Substitutions in a nanobody against a Clostridium DUF6547 protein

The starting design is a 116-residue nanobody (VHH), modelled with its three binding loops, CDR1 to CDR3, against a largely helical face of a DUF6547 family protein from Clostridium. Every structure and outcome here is a prediction, with no affinity measurement behind it.

Target sequence: MEKGLLYYKEFIDKLVDMSKSCTDANNIKNGSYPKVAVYQNMNAILEKLSQEERQVLSDSIQSCYSSAVFDVLSYLEWLSCCRNMQISIDGEILSSSTFEGFSDDFIGRSNDWEWPK

Starting design: EVQLVESGGGLVQAGGSLGLSCSASGLIPGALFNGWYRQAPGKQREFVARIARFGLIFYADTVKGRFTISRDNAKNTVYLQMNSLKPEDTAVYYCSSLVTVNEEYWGQGTLVTVSS

Backbone model:
């Protein structure tokens, strides 16, 4: 296995972790943003919502956040397959064509699929 | 409830053309992508074509130049125009819609048979 394959797997898995770590979704679910002026109006709104309503809104925001990561990866995949874009880390070209491509690999890893051995 | 329904399959001679459509009831506009896949007997399902929500289009190498995917958002319908058909294009064709990172829907499939 070349370093390019290892770095590719790490690249996808890091993006999956980032896509699941939406701080806005967590703040909404837990009922508050930090108590500073910029969030005053949002905190006032959250105080009026039930826990069930906050969970519904939180799930929507988390879904939107994850979908944005997918959209970026879909564009990178298009550039890779149709414009011959390559990404390198420390001089090693990522082996992005080995599996299903940026966006499909992101979907698979987001849904607990295992990297092929 | 999202339901995808393929239509347009049938029997066609090699070199011919066929247009598939995929209509959705309850489909949410702005799905992350809509796509076509196919499965020949005894083979795994394979990617054919995809259109992402910002208009990026992908084709499998085996269909490039012969097939065209398009989408009519007003009709909530995705099309696959298949030209210069070959016997190896014989398969059940499925449309799909990825609505969120965790929610993908599939049609029941439509059979395309290309005779020599």
């Amino acid at each position: 296995m070349e370093k390019g394959l290892l770095y590719y797997k790490e690249f996808i898995d890091k993006l999956v972790d980032m896509s699941k770590s939406c701080t806005d979704a967590n703040n909404i679910k837990n009922g508050s943003y930090p108590k500073v002026a910029v969030y005053q109006n949002m905190n006032a709104i959250l105080e009026k919502l039930s826990q069930e309503e906050r969970q519904v809104l939180s799930d929507s925001i988390q879904s939107c956040y994850s979908s944005a990561v997918f959209d970026v990866l879909s564009y990178l995949e298009w550039l890779s397959c149709c414009r011959n874009m390559q990404i390198s880390i420390d001089g090693e070209i990522l082996s992005s064509s080995t599996f299903e491509g940026f966006s499909d690999d992101f979907i698979g890893r987001s849904n607990d699929w295992e990297w092929p051995k | 409830e999202v339901q995808l329904v393929e239509s347009g399959g049938g029997l066609v001679q090699a070199g011919g053309s066929l247009g598939l459509s995929c209509s959705a009831s309850g489909l949410i506009p702005g799905a992350l992508f809509n796509g076509w896949y196919r499965q020949a007997p005894g083979k795994q399902r394979e990617f054919v074509a995809r259109i992402a929500r910002f208009g990026l289009i992908f084709y499998a190498d085996t269909v490039k130049g012969r097939f065209t995917i398009s989408r009519d958002n007003a009709k909530n319908t995705v099309y696959l125009q298949m030209n210069s058909l070959k016997p190896e294009d014989t398969a059940v064709y499925y449309c799909s819609s990825l609505v969120t990172v965790n929610e993908e829907y599939w049609g029941q499939g439509t059979l395309v048979t290309v005779s020599s």

Numbering runs sequentially along each chain, without an antibody scheme. In CDR1, Leu32 lies against target Ser67 and Phe70, and Phe33 also meets that Phe70. In CDR2, Arg50 and Arg53 form salt bridges with target Asp104 and Asp71, respectively. Phe54 rests on target Asp71, Leu56 on Tyr75 and Trp78, and Phe58 on Glu77, Trp78 and Cys81. In CDR3, Leu98 touches target Phe70 and Ile107, and Val101 touches Ser66, Phe106 and Ile107. The Val101 backbone and Asn102 both hydrogen-bond to target Asn111.

Each trial makes substitutions in the nanobody and is compared with the working design, the best one so far.

Trial 1. What do F54L in CDR2 and V101E in CDR3 do together? Result: The pair is computed to be unfavorable and is not kept. The variant cannot be placed reliably on the target. Leucine removes the ring that covers target Asp71, while glutamate brings a charge to where valine meets target Phe106 and Ile107. A charge beside those nonpolar groups is plausibly costly, but either substitution could be responsible.

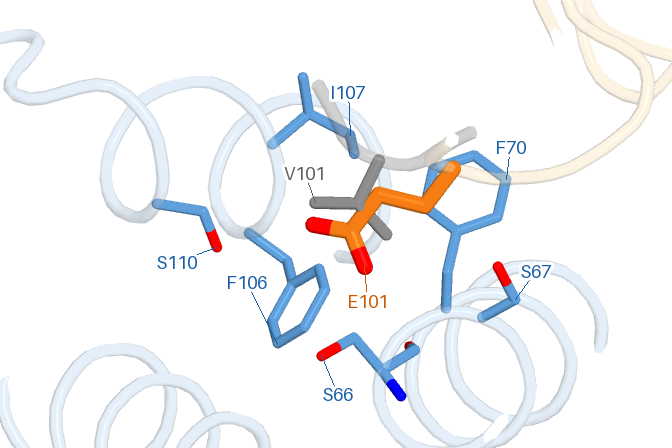
V101E near target Ser66, Phe70, Phe106 and Ile107, with the old side chain gray, the new one orange and target residues blue. In every panel, a dashed line is a polar contact in that particular model; the description keeps to bonds found in a majority of the models.

Trial 2. How does the design respond to F33Y, R53L and N102G, one in each loop? Result: This set is computed to be strongly unfavorable and is dropped. No dependable pose emerges. Leucine cannot form the salt bridge to target Asp71, glycine has no side chain to bond with target Asn111, and tyrosine adds a hydroxyl to the ring beside target Phe70. Their separate effects are unknown.

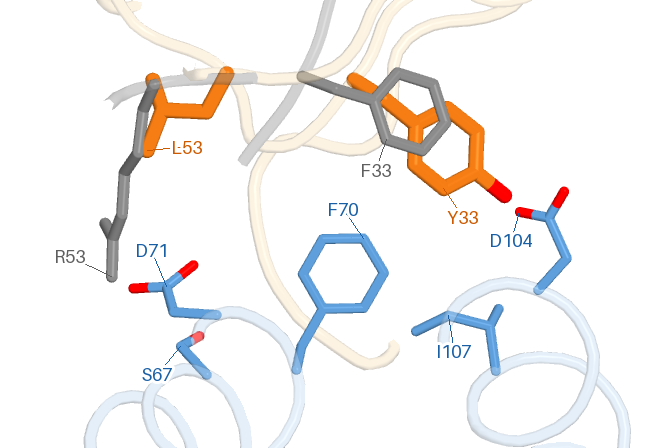
R53L and F33Y with target Ser67, Phe70, Asp71 and Asp104.

Trial 3. What happens with L32G alone in CDR1? Result: The substitution is computed to be unfavorable, so Leu32 stays. Glycine removes the side chain that lies against target Ser67 and Phe70, and the binder's position becomes uncertain. Lost nonpolar contact is a likely cause, and a more flexible loop may add to it.

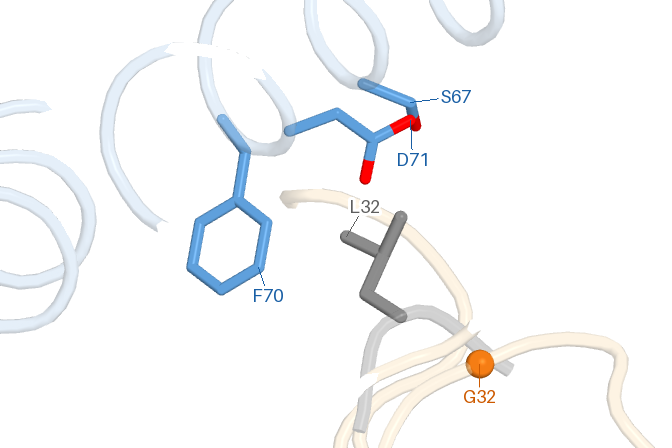
L32G laid onto the earlier design's pose, beside target Ser67, Phe70 and Asp71.

Trial 4. What follows from L56M in CDR2? Result: Methionine is computed to be favorable and enters the working design. It keeps leucine's contacts with target Tyr75 and Trp78 and also reaches Ser74. Its longer, unbranched side chain probably adapts more closely to this aromatic surface while remaining nonpolar.

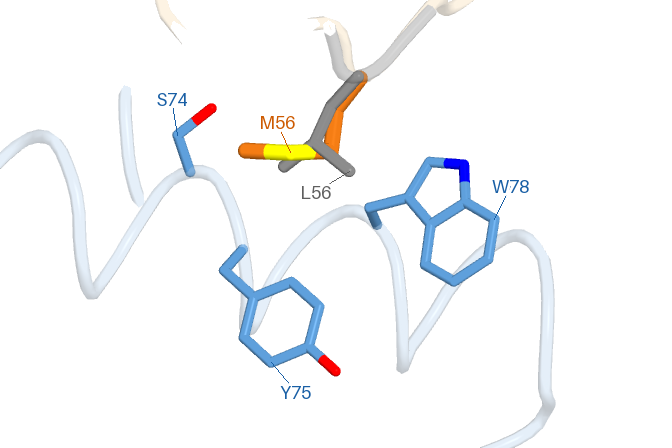
L56M with target Ser74, Tyr75 and Trp78.

Trial 5. How does F58Y, which adds a hydroxyl in CDR2, compare? Result: Tyrosine is computed to be unfavorable, and phenylalanine remains. The original ring spans target Glu77, Trp78 and Cys81, whereas tyrosine holds only Cys81. Accommodating a hydroxyl at the tip of the ring may shift it away from the other residues.

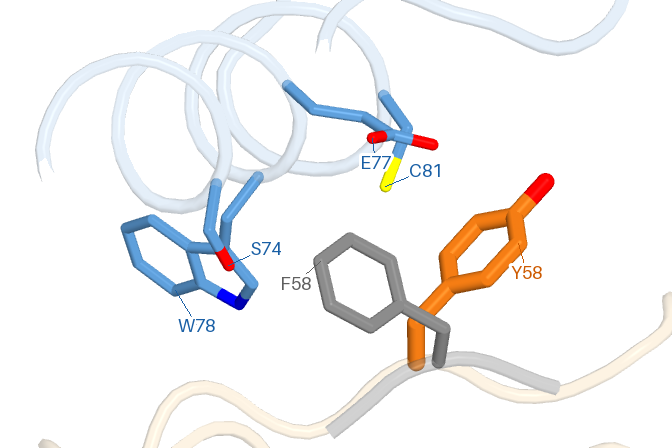
F58Y with target Ser74, Glu77, Trp78 and Cys81.

Trial 6. What is the effect of F54V with I57L, both in CDR2? Result: Together they are computed to be unfavorable, and neither is retained. Val54 still meets target Asp71, and Leu57 grazes target Trp78 just as isoleucine does. Valine offers less surface than an aromatic ring, but the contact partners are unchanged and do not explain the decline.

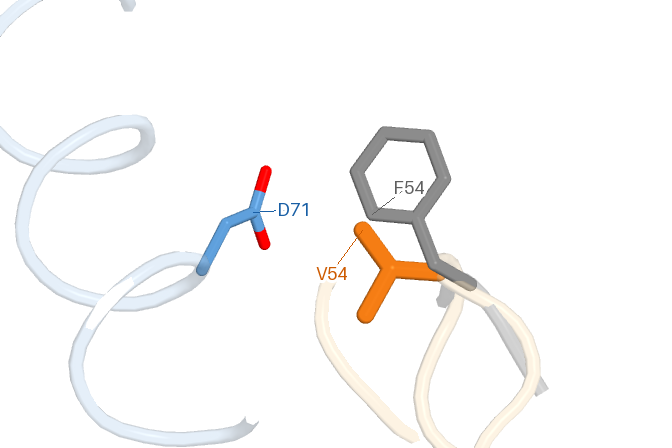
F54V beside target Asp71.

Trial 7. What does F33Q do in CDR1? Result: This substitution is computed to be favorable and is carried forward. Glutamine preserves the contact with target Phe70 and adds a hydrogen bond to target Asp104. The position lies between nonpolar and acidic groups, which seems to suit a side chain with a hydrocarbon stem and an amide tip.

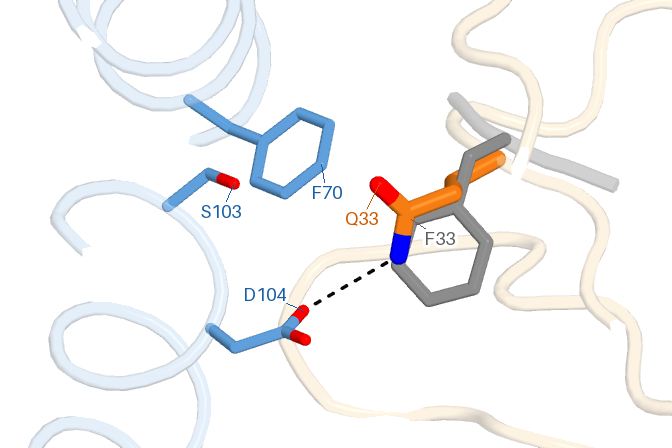
F33Q with target Phe70, Ser103 and Asp104.

Trial 8. Does T100S in CDR3 make a difference? Result: The change is computed to be about neutral, and the working design keeps threonine. Either residue only brushes target Ser63. The methyl group that distinguishes threonine from serine appears to contribute little at this edge of the interface.

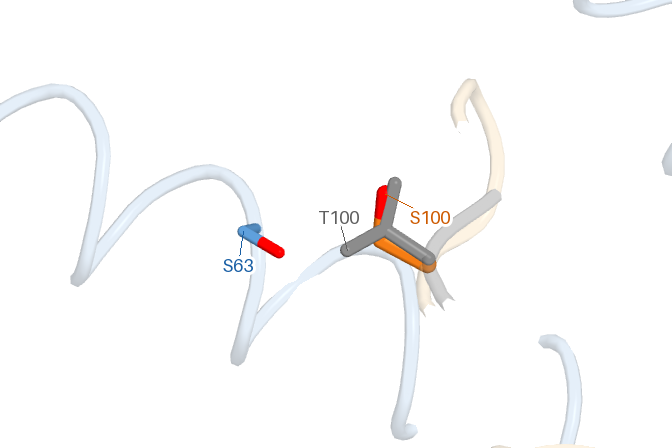
T100S beside target Ser63.

Trial 9. What comes of R50P in CDR2 with V101P in CDR3? Result: The prolines are computed to be highly unfavorable and are discarded. In the working design, Arg50 now forms salt bridges with target Glu77 and Asp104 and a hydrogen bond to Ser103, while the Val101 backbone bonds to target Asn111. The variant has no reliable pose. Proline lacks both a charge and a backbone NH, and it restricts the chain, so either site could be disrupted.

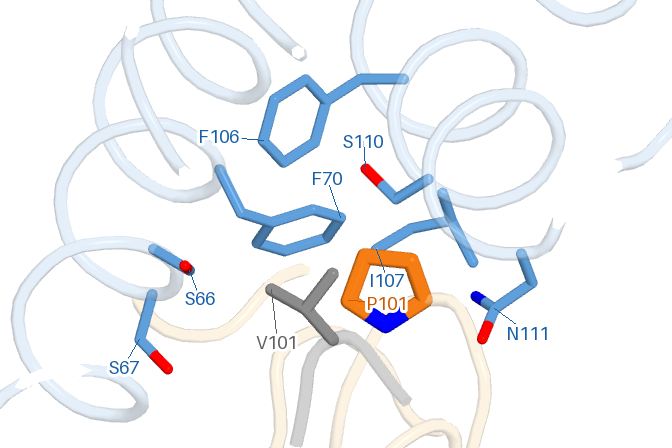
V101P laid onto the earlier design's pose, near target Ser66, Phe70, Phe106, Ile107 and Asn111.

Trial 10. How does L32D fare in CDR1? Result: Aspartate is computed to be strongly unfavorable, and Leu32 stays. With a carboxylate replacing the leucine that rests on target Ser67 and Phe70, the binder cannot be positioned with confidence. Taken with L32G, this suggests a need for nonpolar bulk. Repulsion from nearby target Asp71 may be an additional cost.

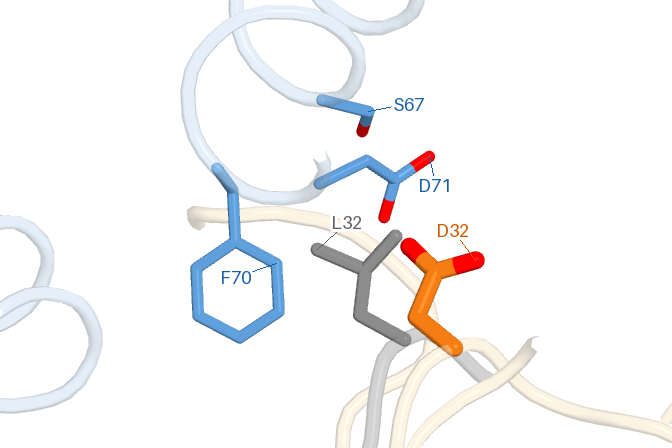
L32D with target Ser67, Phe70 and Asp71.

Trial 11. What do R50K in CDR2 and E104I in CDR3 bring? Result: The combination is computed to be favorable and becomes the working design. Lys50 reproduces arginine's salt bridges to target Glu77 and Asp104 and its hydrogen bond to Ser103. Binder position 104 has no stable target contact before or after, so the contacts leave the gain unexplained. Removing a negative charge may help against this acidic face, but that substitution is not tested alone.

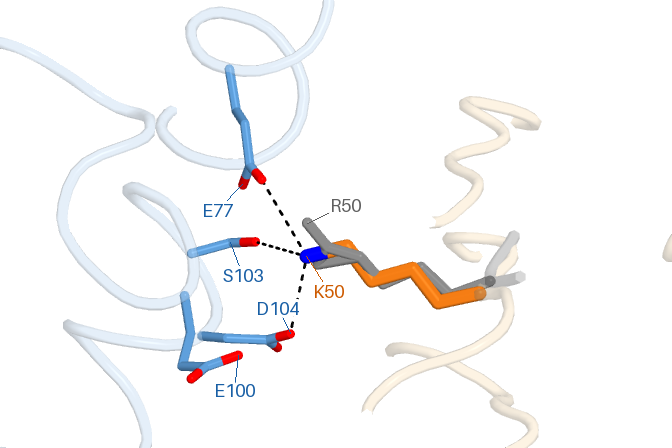
R50K with target Glu77, Glu100, Ser103 and Asp104.

Trial 12. What happens when L32G in CDR1 is paired with F54L in CDR2? Result: A large unfavorable effect is computed, and the pair is rejected. Position 32 loses its hold on target Ser67 and Phe70, and position 54 on target Asp71. Elsewhere, the hydrogen bonds from Gln33 to target Asp104 and from Asn102 to target Asn111 disappear, as does the packing of Lys50 against that Asp104. These wider losses suggest that one or both replaced residues help seat the whole binder.

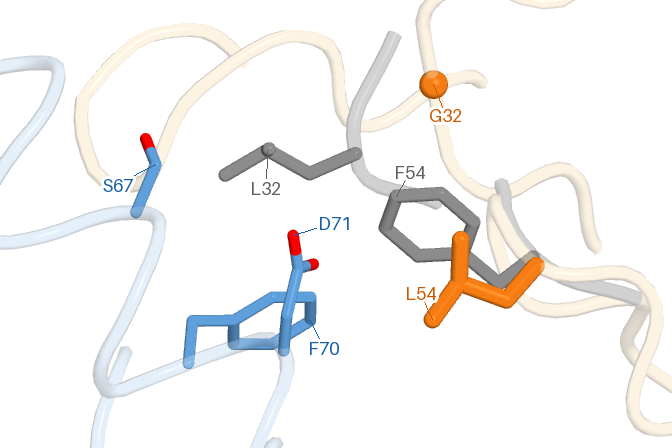
L32G and F54L with target Ser67, Phe70 and Asp71.

Trial 13. What is the outcome of F58W in CDR2 with L98A in CDR3? Result: The two are computed to be favorable, and both are adopted. Trp58 keeps the packing against target Glu77, Trp78 and Cys81 and adds a hydrogen bond to Glu77, which its ring NH can supply. Ala98 gives up target Phe70 and only skims Ile107. Gln33 switches its hydrogen bond from target Asp104 to Ser103, and framework Tyr37 now bonds to and rests against that Asp104. Lys50 no longer packs against target Asp104, nor Met56 against target Ser74. The larger ring and smaller CDR3 residue may let the binder settle differently, with neither credited separately.

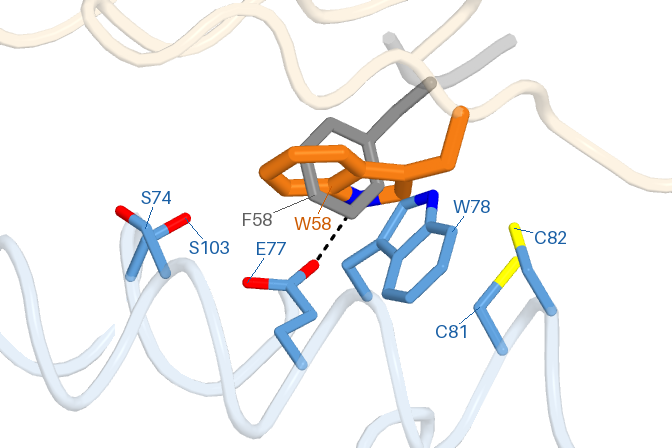
F58W with target Ser74, Glu77, Trp78, Cys81 and Ser103.

Trial 14. How do P29F and A31L, both in CDR1, affect the design? Result: This pair is computed to be unfavorable and is set aside. Neither position touches the target consistently, before or after, so direct contacts give no explanation. Replacing the rigid proline might alter the loop that presents Leu32 and Gln33.

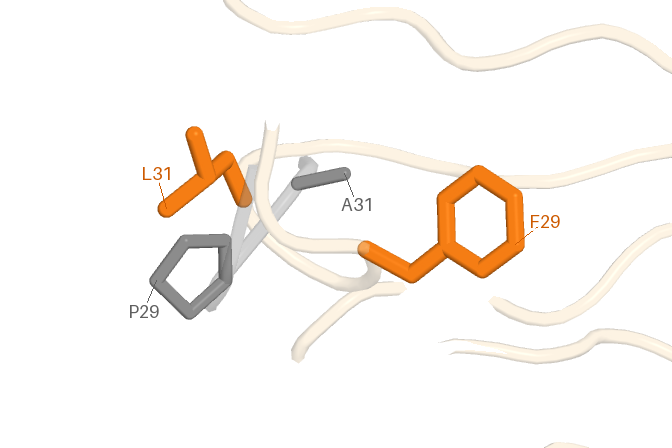
P29F and A31L, with the old binder laid onto the new pose and no target residue close enough to draw.

Trial 15. What about A31L and N34D in CDR1, together with A52N in CDR2? Result: The set is computed to be favorable, and all three join the working design. Ala52 scarcely reaches target Ser74, whereas Asn52 forms a hydrogen bond with it. Positions 31 and 34 remain without stable target contacts. Pairing an amide with the serine is a plausible source of the gain, although the other substitutions could act through loop shape.

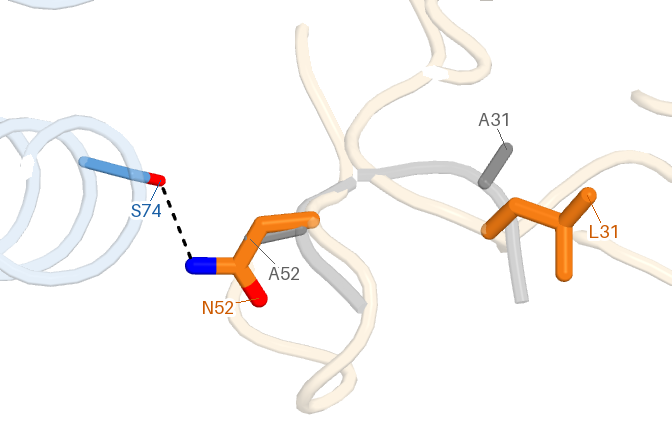
A52N and A31L, with target Ser74.

Trial 16. What does the larger side chain of I104W do in CDR3? Result: It is computed to be roughly neutral, so isoleucine stays. In the working design, binder Ile104 now touches target Ile107. Tryptophan extends this contact to target Asp104, Gly108 and Trp113, and binder Trp106 also meets that Trp113. However, Val101 loses a contact it has acquired with target Phe70, and Asn102 loses its hydrogen bond to target Asn111. The gains and losses appear to cancel.

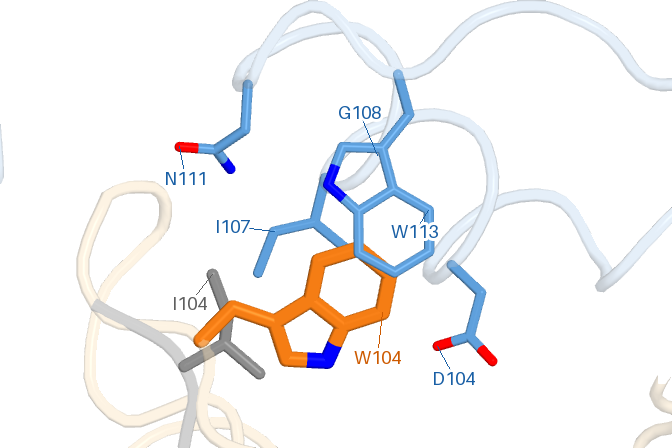
I104W with target Asp104, Ile107, Gly108, Asn111 and Trp113.

Trial 17. How do I57V in CDR2 and N102I in CDR3 compare? Result: Essentially no change is computed, and neither is carried forward. Ile57 in the working design hydrogen-bonds through its backbone to target Trp78, and valine does the same. Ile102 cannot keep asparagine's hydrogen bond to target Asn111, and Val101 slips off target Phe70. Those interactions seem dispensable in this setting.

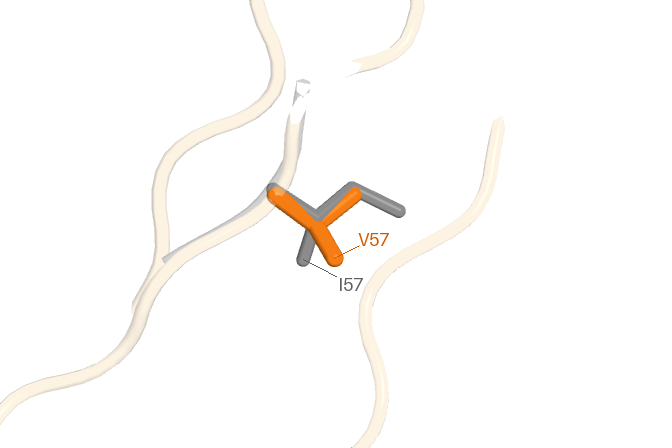
I57V, with no target residue close enough to draw.

Trial 18. What results from L32G in CDR1 with M56E and I57P in CDR2? Result: These substitutions are computed to be highly unfavorable and are abandoned. Gly32 lets go of target Ser67 and Phe70. Glu56 leaves target Tyr75 and only grazes Trp78, while Pro57, lacking a backbone NH, loses the hydrogen bond to that Trp78. The Asn52 bond to target Ser74 and the packing of Phe54 on target Asp71 also vanish. Tyr37 stops packing against target Asp104, and both it and framework Arg45 engage target Glu100. The binder appears to shift, without the new contacts making up for those lost.

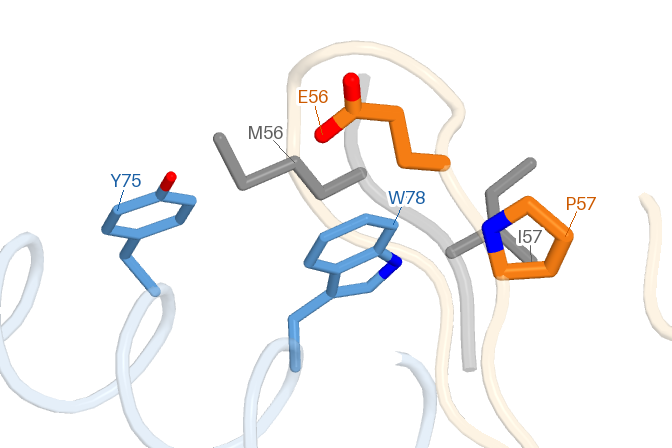
M56E and I57P with target Tyr75 and Trp78.

Trial 19. What do N52I and I57T do together in CDR2? Result: They are computed to be strongly unfavorable, leaving the working design unchanged. Thr57 retains the backbone bond to target Trp78. Ile52 touches target Ser74 but cannot hydrogen-bond through its side chain, and Trp58 also comes to rest on that serine. Gln33 trades its hydrogen bonds to target Ser74 and Ser103 for one to Asp104, and Tyr37 stops packing against that aspartate. Disruption of the polar network around the serine is a reasonable inference, though threonine may contribute.

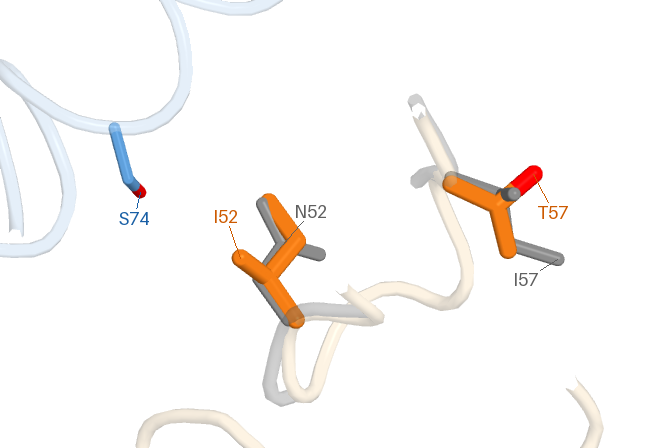
I57T and N52I, with target Ser74.

The best design overall comes from trial 15 and carries A31L, F33Q, N34D, R50K, A52N, L56M, F58W, L98A and E104I. It is computed to be far more favorable than the start, and its interface is predicted with confidence.

Final design: EVQLVESGGGLVQAGGSLGLSCSASGLIPGLLQDGWYRQAPGKQREFVAKINRFGMIWYADTVKGRFTISRDNAKNTVYLQMNSLKPEDTAVYYCSSAVTVNEIYWGQGTLVTVSS

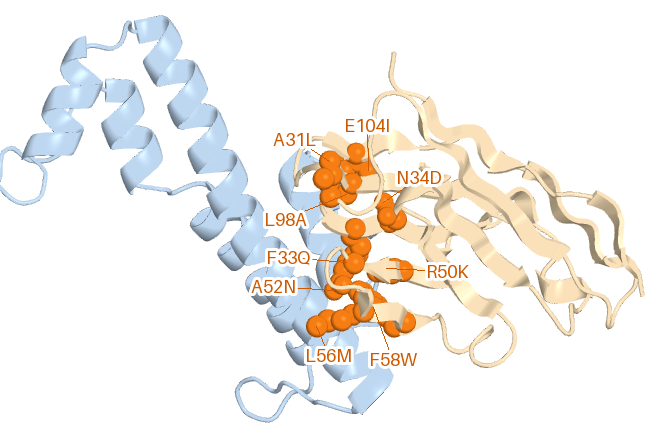
The final complex, with the target pale blue, the binder pale orange and side chains that differ from the start as orange spheres.

The predictions favor a binder that covers this target's nonpolar patches and supplies partners for the polar groups between them. Target Phe70 is met by Leu32, Gln33 and Val101, with the valine also reaching target Phe106 and Ile104 resting on target Ile107. The clearest preference is for nonpolar bulk at binder position 32. Around target Tyr75, Trp78 and Cys81, the models favor flexible methionine at 56 and a broad ring at 58, tryptophan in the best design, with the backbone of 57 free to hydrogen-bond.

The target's acids are paired with positive charges: Lys50 for Glu77 and Asp104, and Arg53 for Asp71. Phe54 also covers target Asp71, and Tyr37 bonds to target Asp104. Amides at binder positions 33 and 52 appear well suited to target Ser74, with Gln33 also bonding to target Ser103. Binder positions 100, 102 and 104 tolerate the alternatives seen in the neutral trials.

Among single substitutions, the predictions argue against glycine or aspartate at 32 and tyrosine at 58. With less certainty, because they appear only in combinations, they also disfavor losing the positive charge at 50 or 53, a smaller residue at 54, isoleucine at 52, glutamate at 56 or 101, and proline at 50, 57 or 101.